# Mutations in a minibinder against an Idiomarina GNAT family protein

The target was a protein from Idiomarina containing an acetyltransferase (GNAT family) domain.

Target sequence: MTTEQQQNLYNLHQLWRMQPYQEFTTNPGAKIYKLEQWPRRIWCEPGSYSEAEKEQLVAELSAKASDSHILSMPEMLLPKAGTGLLLLPSELTPSFSQQMMVKTLSASALSDPAPRLTLEPIEHNHAQQWANTTGACFGYEVESSSVQNLLLGGACLYFIKYQGQVAGTAMTFIQEQQMGIHQVGVLDSYRGKGLARDAMLLLEQYALDAGINTLQLQASAMGEPLYQSLGYCSLGAIHNFIKIDAI

Starting binder sequence: MSEFLEKVEKFFETLIEKTKDEDVRKELKRRLKAFRYFIDQIDKPLFGFLHFTLDLLAEVLKDDEELNKLVEEAKRNAEEYFKEKLKLGEN

The predicted pose of the binder on its target:
Amino acid sequence: MTTEQQQNLYNLHQLWRMQPYQEFTTNPGAKIYKLEQWPRRIWCEPGSYSEAEKEQLVAELSAKASDSHILSMPEMLLPKAGTGLLLLPSELTPSFSQQMMVKTLSASALSDPAPRLTLEPIEHNHAQQWANTTGACFGYEVESSSVQNLLLGGACLYFIKYQGQVAGTAMTFIQEQQMGIHQVGVLDSYRGKGLARDAMLLLEQYALDAGINTLQLQASAMGEPLYQSLGYCSLGAIHNFIKIDAI
Amino acid sequence: MSEFLEKVEKFFETLIEKTKDEDVRKELKRRLKAFRYFIDQIDKPLFGFLHFTLDLLAEVLKDDEELNKLVEEAKRNAEEYFKEKLKLGEN
Repeated sequence: MTTEQQQNLYNLHQLWRMQPYQEFTTNPGAKIYKLEQWPRRIWCEPGSYSEAEKEQLVAELSAKASDSHILSMPEMLLPKAGTGLLLLPSELTPSFSQQMMVKTLSASALSDPAPRLTLEPIEHNHAQQWANTTGACFGYEVESSSVQNLLLGGACLYFIKYQGQVAGTAMTFIQEQQMGIHQVGVLDSYRGKGLARDAMLLLEQYALDAGINTLQLQASAMGEPLYQSLGYCSLGAIHNFIKIDAI
Repeated sequence: MSEFLEKVEKFFETLIEKTKDEDVRKELKRRLKAFRYFIDQIDKPLFGFLHFTLDLLAEVLKDDEELNKLVEEAKRNAEEYFKEKLKLGEN
């Protein structure tokens, strides 16, 4: 696992740990985390594991997950056969994948890169509205208390404002002089106008203004082409699995 | 069921029939079962599942030119089907 991959996962996992969680220690000494509310992830700490240890870790994650959890593991921590197939417990169903991505900015951005948008930071009294907006952008429900926890944990949460109207959300989390970008989404009625791209350009300028030139994120399948076009480079996949309580 | 979803099911059935590797055939059967579960979900979970599955299969089947061609065609068909439903590629 490269330093860039470790830094990408660290930002994500520290953001997740702002939510109420359970912690378990496996027999090889690895820690497992399970969230009690949105985004309901279960994962293990990154580390150097043998193939046998990877199989055991996936089995333990599966055993501790409920049907409401998403098991989230970077590809380099998943056990593989020689064919490239993932060696997973039969109760785990593949759900979606993301690409860890990174960009290093140059110090040449000196003008307002997106004058038709503003990123309006929120405070605790907007948590319910932000939860509803980001939930609508992504098609799921978000607890308002999860948003409160993100604010308390030091994430910066924004409305994307277009012509004075809320058009979407964004979130940043800075650690170790690197900005993680999260929850960038545009409401259905505002899609097709380049607003997600413009929001990313504003966030890049915010990073430069804060003396930060390294940005990182985990791109969904839908978002990956946008981030590639903006010069983000892939660091490898994160694979997500669910348990289906099929009878 | 839309014609696209019927094509995806036939795609899985064709790959299951034609693959030579028994471990790959077992994974294809598992993915077909998961596909049938995801059909009743909203479009984002179904697209996420198909994207993950087709990327994995492209890697696993890269040395079988016939089957890899079918996987690449299925990727293009999925992208086209979901482009309008999810407004993929618009900014």

All structures and outcomes here were predicted rather than measured, and real binding may differ.

## E27T+R30Y

The E27T+R30Y design ranked worse than its parent, the starting binder. In helix 2 of the binder, E27 had rested against target L85, while R30 had formed a hydrogen bond to the backbone of target L92. The mutant could not be placed reliably on the target, so its contacts were unknown, and neither mutation could be blamed alone.

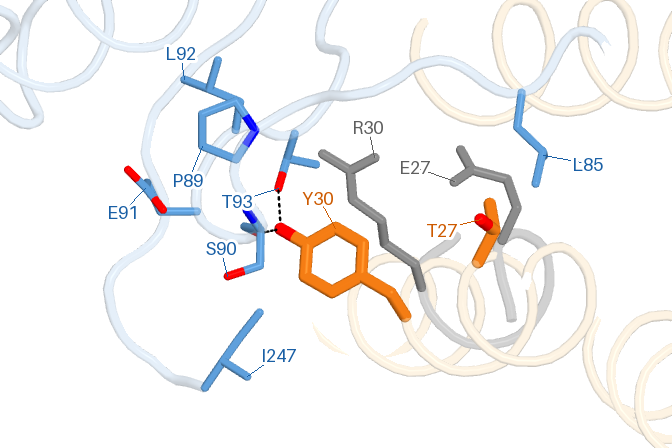
R30Y and E27T are shown near target L85, L92 and T93, with old side chains in gray, new ones in orange and target residues in blue. Each close-up shows one of several predicted models, with close polar atoms joined by dashes; only those that persist from model to model count as bonds in the text.

## A34Y+F52N+N91I

A34Y+F52N+N91I was predicted to be deleterious and gave no dependable complex. Binder F52, in helix 3, had lain against target L86, P94, F96, S97, H239 and F241, a patch formed mostly by strands. Binder A34 had only grazed target T93, and binder N91 had shared a backbone hydrogen bond with target G194. A small, polar asparagine would probably cover the F52 patch poorly, although that mutation was never tested alone.

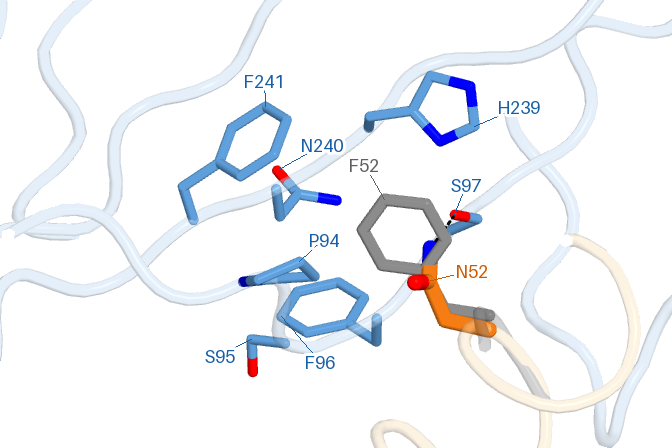
F52N is shown among target P94, F96, S97, H239 and F241.

## R30I

With R30I, predicted binding was essentially unchanged, and the parent was retained. The arginine's hydrogen bond to the backbone of target L92 gave way to a glancing contact between isoleucine and target P94. That bond therefore seemed dispensable in the starting binder.

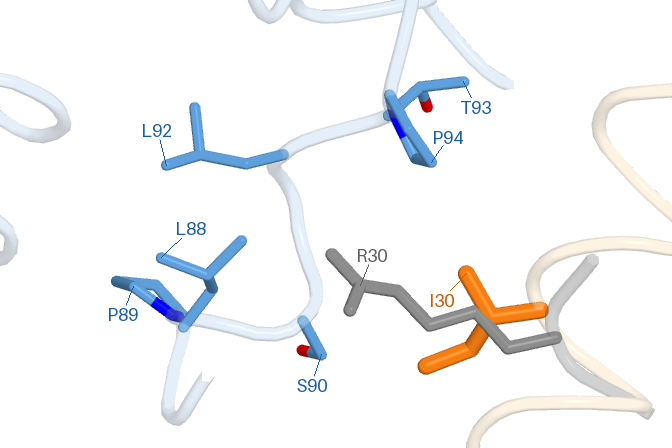
R30I is shown beside target L88, P89, L92 and P94.

## D55N

D55N was predicted to be neutral and was not kept. Neither aspartate nor asparagine at this helix 3 position made a lasting contact with the target, which may be why removing the charge mattered little.

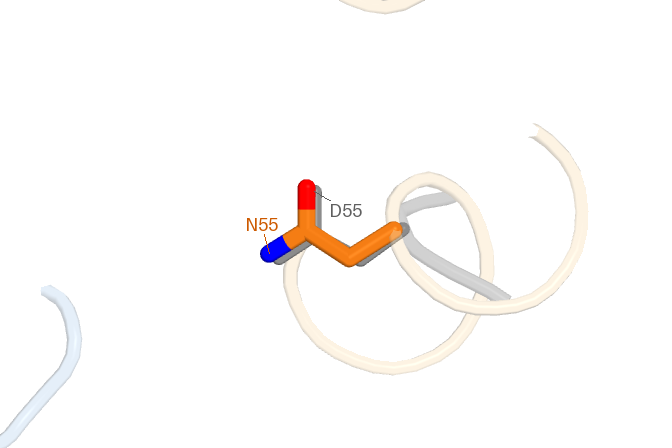
D55N is shown with no target residue near enough to be drawn.

## N91Y

N91Y improved predicted binding, and this design became the parent. At the binder's C-terminus, the backbone hydrogen bond to target G194 was replaced by packing of the tyrosine against target A196, M222 and L226. An aromatic ring covering these nonpolar side chains was plausibly worth more than a hydrogen bond at a chain end, where water competes readily.

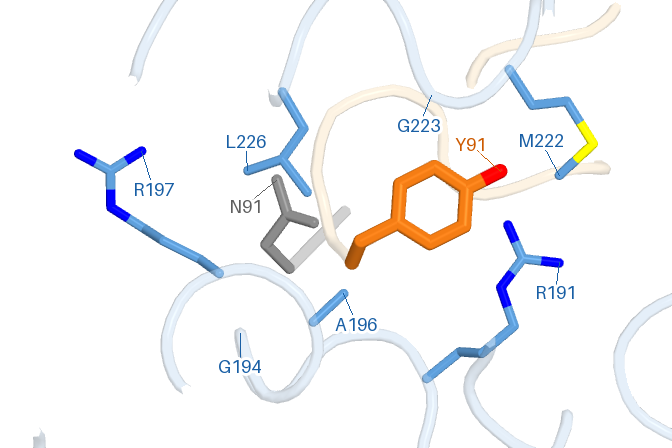
N91Y is shown with target G194, A196, M222 and L226.

## F47Y+V60I

F47Y+V60I was superior by the score, and both helix 3 mutations were carried forward with N91Y. Each residue kept its predecessor's partners: binder Y47 lay against target A221 and M222, and binder I60 against target G84 and L85. Elsewhere, binder A34 settled onto target P94, while binder F52 and Y91 lost touch with target L86 and A196, respectively. The slightly larger side chains may have filled their sites better, but the contacts did not reveal which mutation helped.

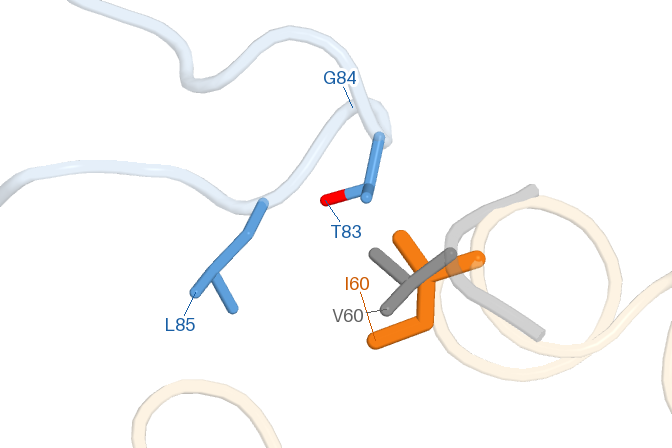
V60I is shown next to target T83, G84 and L85.

## R31H+A34I

The design carrying R31H+A34I ranked far worse than the parent. Both helix 2 residues had leaned on target P94. Afterwards, binder H31 had no stable partner, binder I34 met target T93 and I247, and the binder shifted on the target. Binder Y37, F38 and K44 found new contacts, but R30 lost its hydrogen bonds to the target backbone at L88, P89 and L92. A branched isoleucine may have been too bulky for the alanine's place, though losing the arginine at 31 could also have contributed.

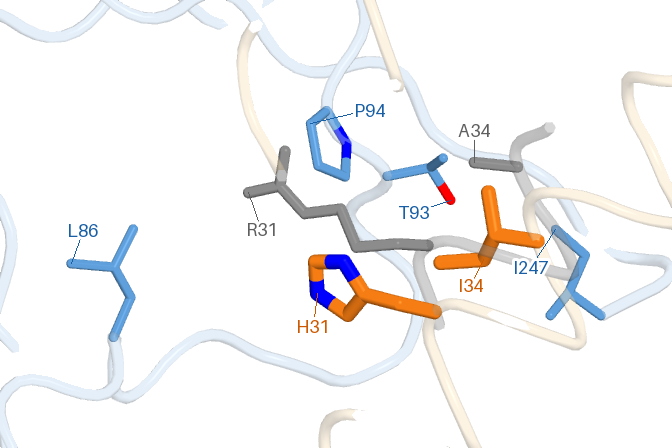
A34I and R31H are shown with target L86, T93, P94 and I247.

## E27D+F38I+I42T

E27D+F38I+I42T was expected to hurt binding. Binder D27 still reached target L85, but I38 lacked the phenylalanine's contact with target S95, and T42 lost a faint contact with target G139. Among other rearrangements, binder A34 left target P94 and binder K44 left target M222. Removal of the aromatic ring at 38 was a plausible cause, although no design isolated it.

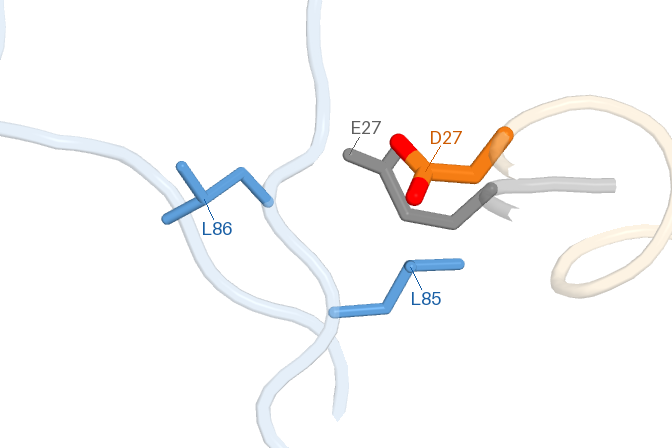
E27D is shown beside target L85 and L86.

## E27D+A34D

Predicted binding was greatly reduced by E27D+A34D, and no trustworthy binding mode emerged. In the parent, binder E27 had touched target L85, and binder A34 target P94. Since aspartate at 27 had preserved its contact in the preceding design, suspicion fell mainly on A34D, which would press a charge against a nonpolar proline ring.

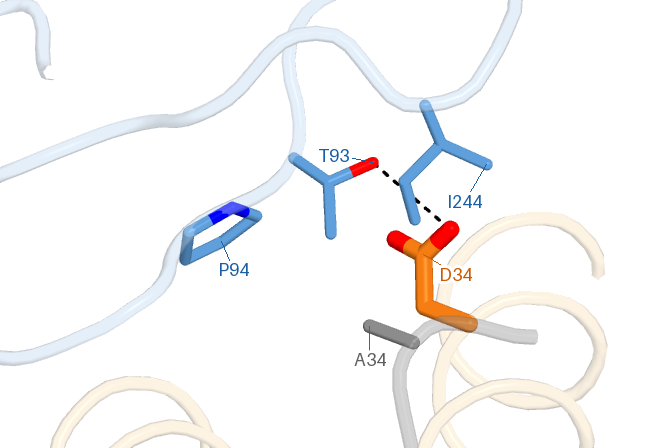
A34D is shown near target T93, P94 and I244.

## Y47F+G48P+F49I

Y47F+G48P+F49I was predicted to be strongly deleterious and left the binder's placement uncertain. Y47F merely restored the starting residue opposite target A221 and M222. Binder G48 had brushed target S95 and F96, while binder F49 had covered target P94 and joined target S95 through a hydrogen bond between backbones. Proline restricts the backbone and may have disturbed this pairing, and isoleucine may have been a poor substitute for the flat ring.

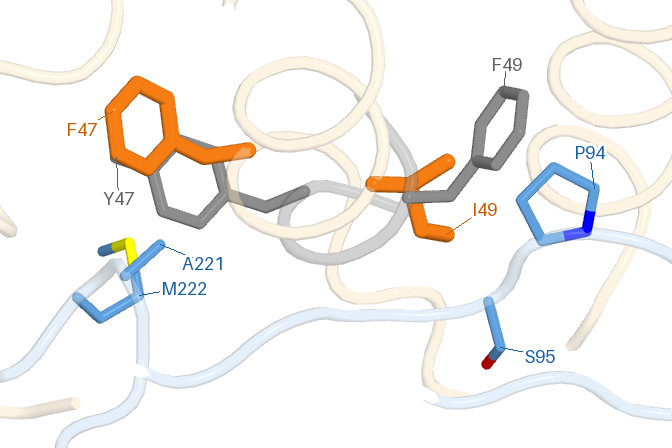
F49I and Y47F are shown with target P94, S95, A221 and M222.

## L57F

L57F was inferior to the parent by the score. The leucine, in helix 3, had made no persistent target contact, and the phenylalanine only skimmed target L85. Binder Y37 gained target I247, but binder R30 lost its bonds to the target backbone at L88 and P89, and binder A34 parted from target P94. The effect thus appeared indirect, perhaps because the larger ring altered the packing between the binder's helices.

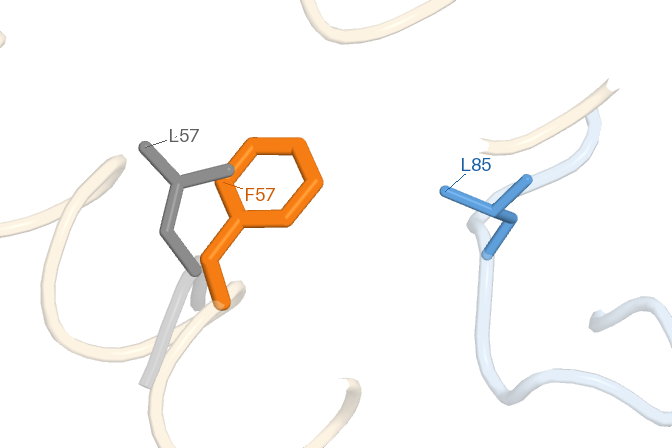
L57F is shown beside target L85.

## E6K+D40K+G48E

E6K+D40K+G48E ranked far better, and all three mutations entered the parent. Where glycine had scarcely met the target, binder E48 packed against target S220 and A221 and formed hydrogen bonds to the backbone of A221 and M222. These residues begin a target helix, where free amide NH groups typically suit a carboxylate.

Binder positions 6 and 40 had no steady partners before or after, although their lysines made the binder more positive. A close approach of like charges, binder K44 and target R191, also disappeared. G48E offered the most direct explanation, but its share of the gain was not isolated.

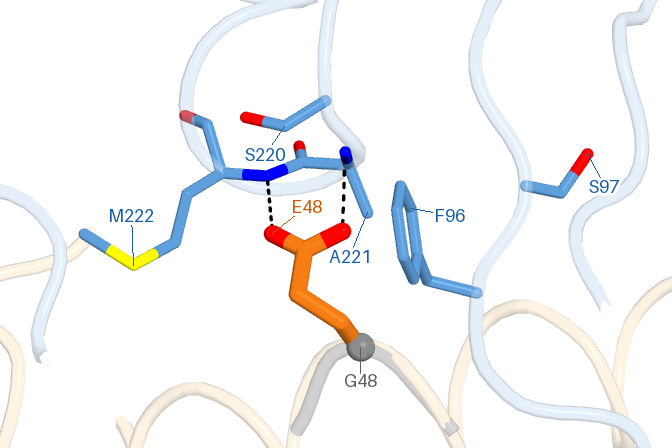
G48E is shown among target F96, S97, S220, A221 and M222.

## E48V+I60A+Y91F

E48V+I60A+Y91F was expected to hurt binding severely, and the complex could not be modelled with confidence. Valine at binder position 48 could not reproduce the glutamate's hydrogen bonds to target A221 and M222, and alanine at 60 offered less surface to target G84 and L85. Phenylalanine removed the hydroxyl from binder Y91, which by then lay against target P225 and L226. Any of these losses could have contributed.

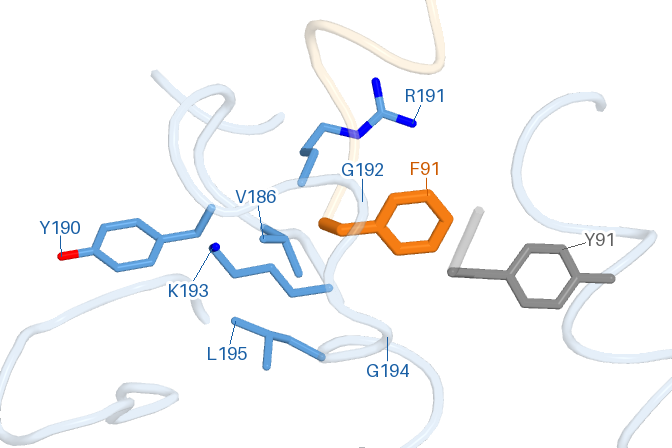
Y91F, overlaid on the parent's pose, is shown near target Y190, R191, G194 and L195.

## E27D+F49H+L56F

E27D+F49H+L56F left predicted binding about the same and was not adopted. Binder D27 stayed on target L85, and binder H49 formed hydrogen bonds to the backbone of target P94 and S95, the phenylalanine's former partners. Binder F56 rested on target L85 and L86, where leucine had only grazed G84 and L86. Binder F38 gained target I242, while binder A34 and F52 lost target P94 and F241, respectively. The gains and losses may have cancelled.

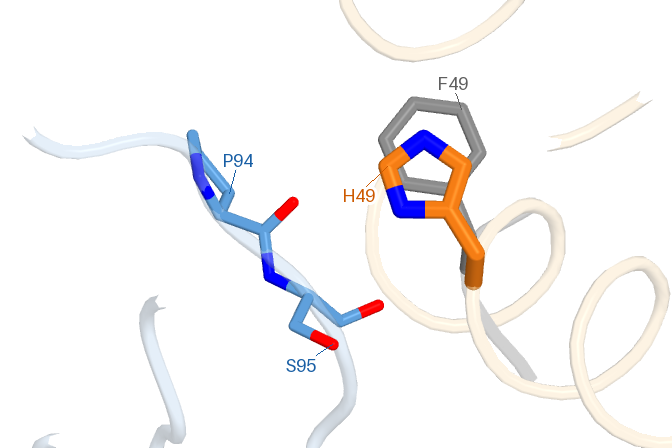
F49H is shown against target P94 and S95.

## Y47W+F49Q+E59S

The Y47W+F49Q+E59S design was far inferior by the score. Despite its size, binder W47 hardly reached target A221 and M222. Binder Q49 kept the backbone bond to target S95 and packed there, but no longer covered target P94, and binder S59 lost a marginal contact with target T83. Binder E48 also stopped packing against target S220, and binder L86 against target M222, although binder F38 gained target I242. Poorer fit at both the target helix and the proline was a likely cause.

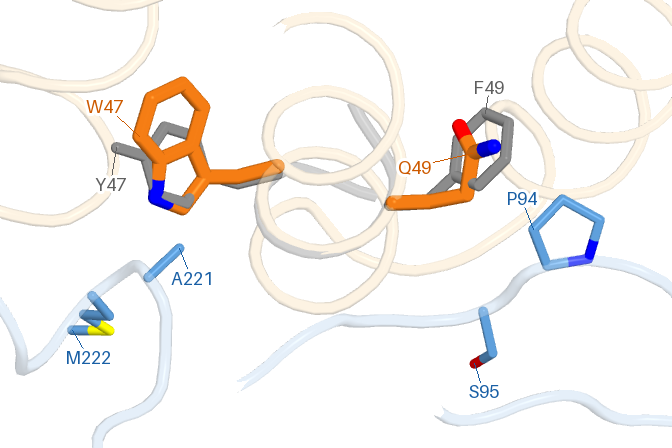
F49Q and Y47W are shown with target P94, S95, A221 and M222.

## The resulting binder and the target's preferences

The best design carried E6K+D40K+F47Y+G48E+V60I+N91Y. It ranked far better than the starting binder, and its interface was predicted with confidence.

Final binder sequence: MSEFLKKVEKFFETLIEKTKDEDVRKELKRRLKAFRYFIKQIDKPLYEFLHFTLDLLAEILKDDEELNKLVEEAKRNAEEYFKEKLKLGEY

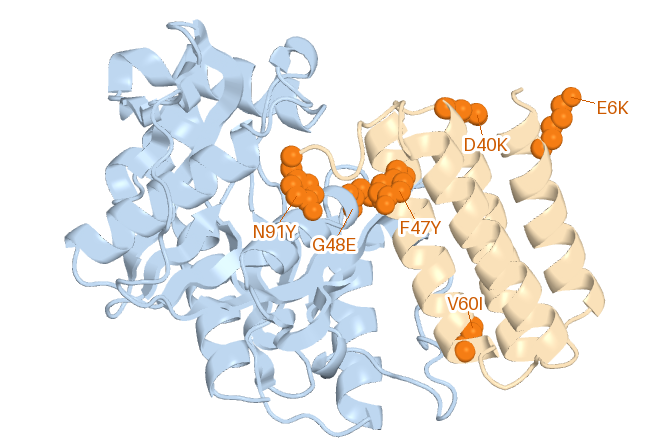
The whole complex is shown with the target in pale blue, the binder in pale orange and side chains that differ from the start as orange spheres.

Along the target's strands, the predictions favored rings on the binder: F52 over the patch around target F96 and F241, F38 beside target S95, and F49 on target P94 with its backbone paired to S95. Histidine appeared tolerable at 49. At the target helix beginning with A221, they favored a binder with glutamate at 48 to accept backbone hydrogen bonds, tyrosine at 47 beside it and tyrosine at 91 against target L226. Isoleucine at binder position 60 seemed to suit the target loop at G84 and L85. Of the retained mutations, only N91Y was tested alone.

The predictions disfavored phenylalanine at binder position 57. They also disfavored designs with bulk or charge at 34, proline or valine at 48, tryptophan at 47, alanine at 60, or no ring at 38, 49 or 52, although each of these warnings came from combined mutations.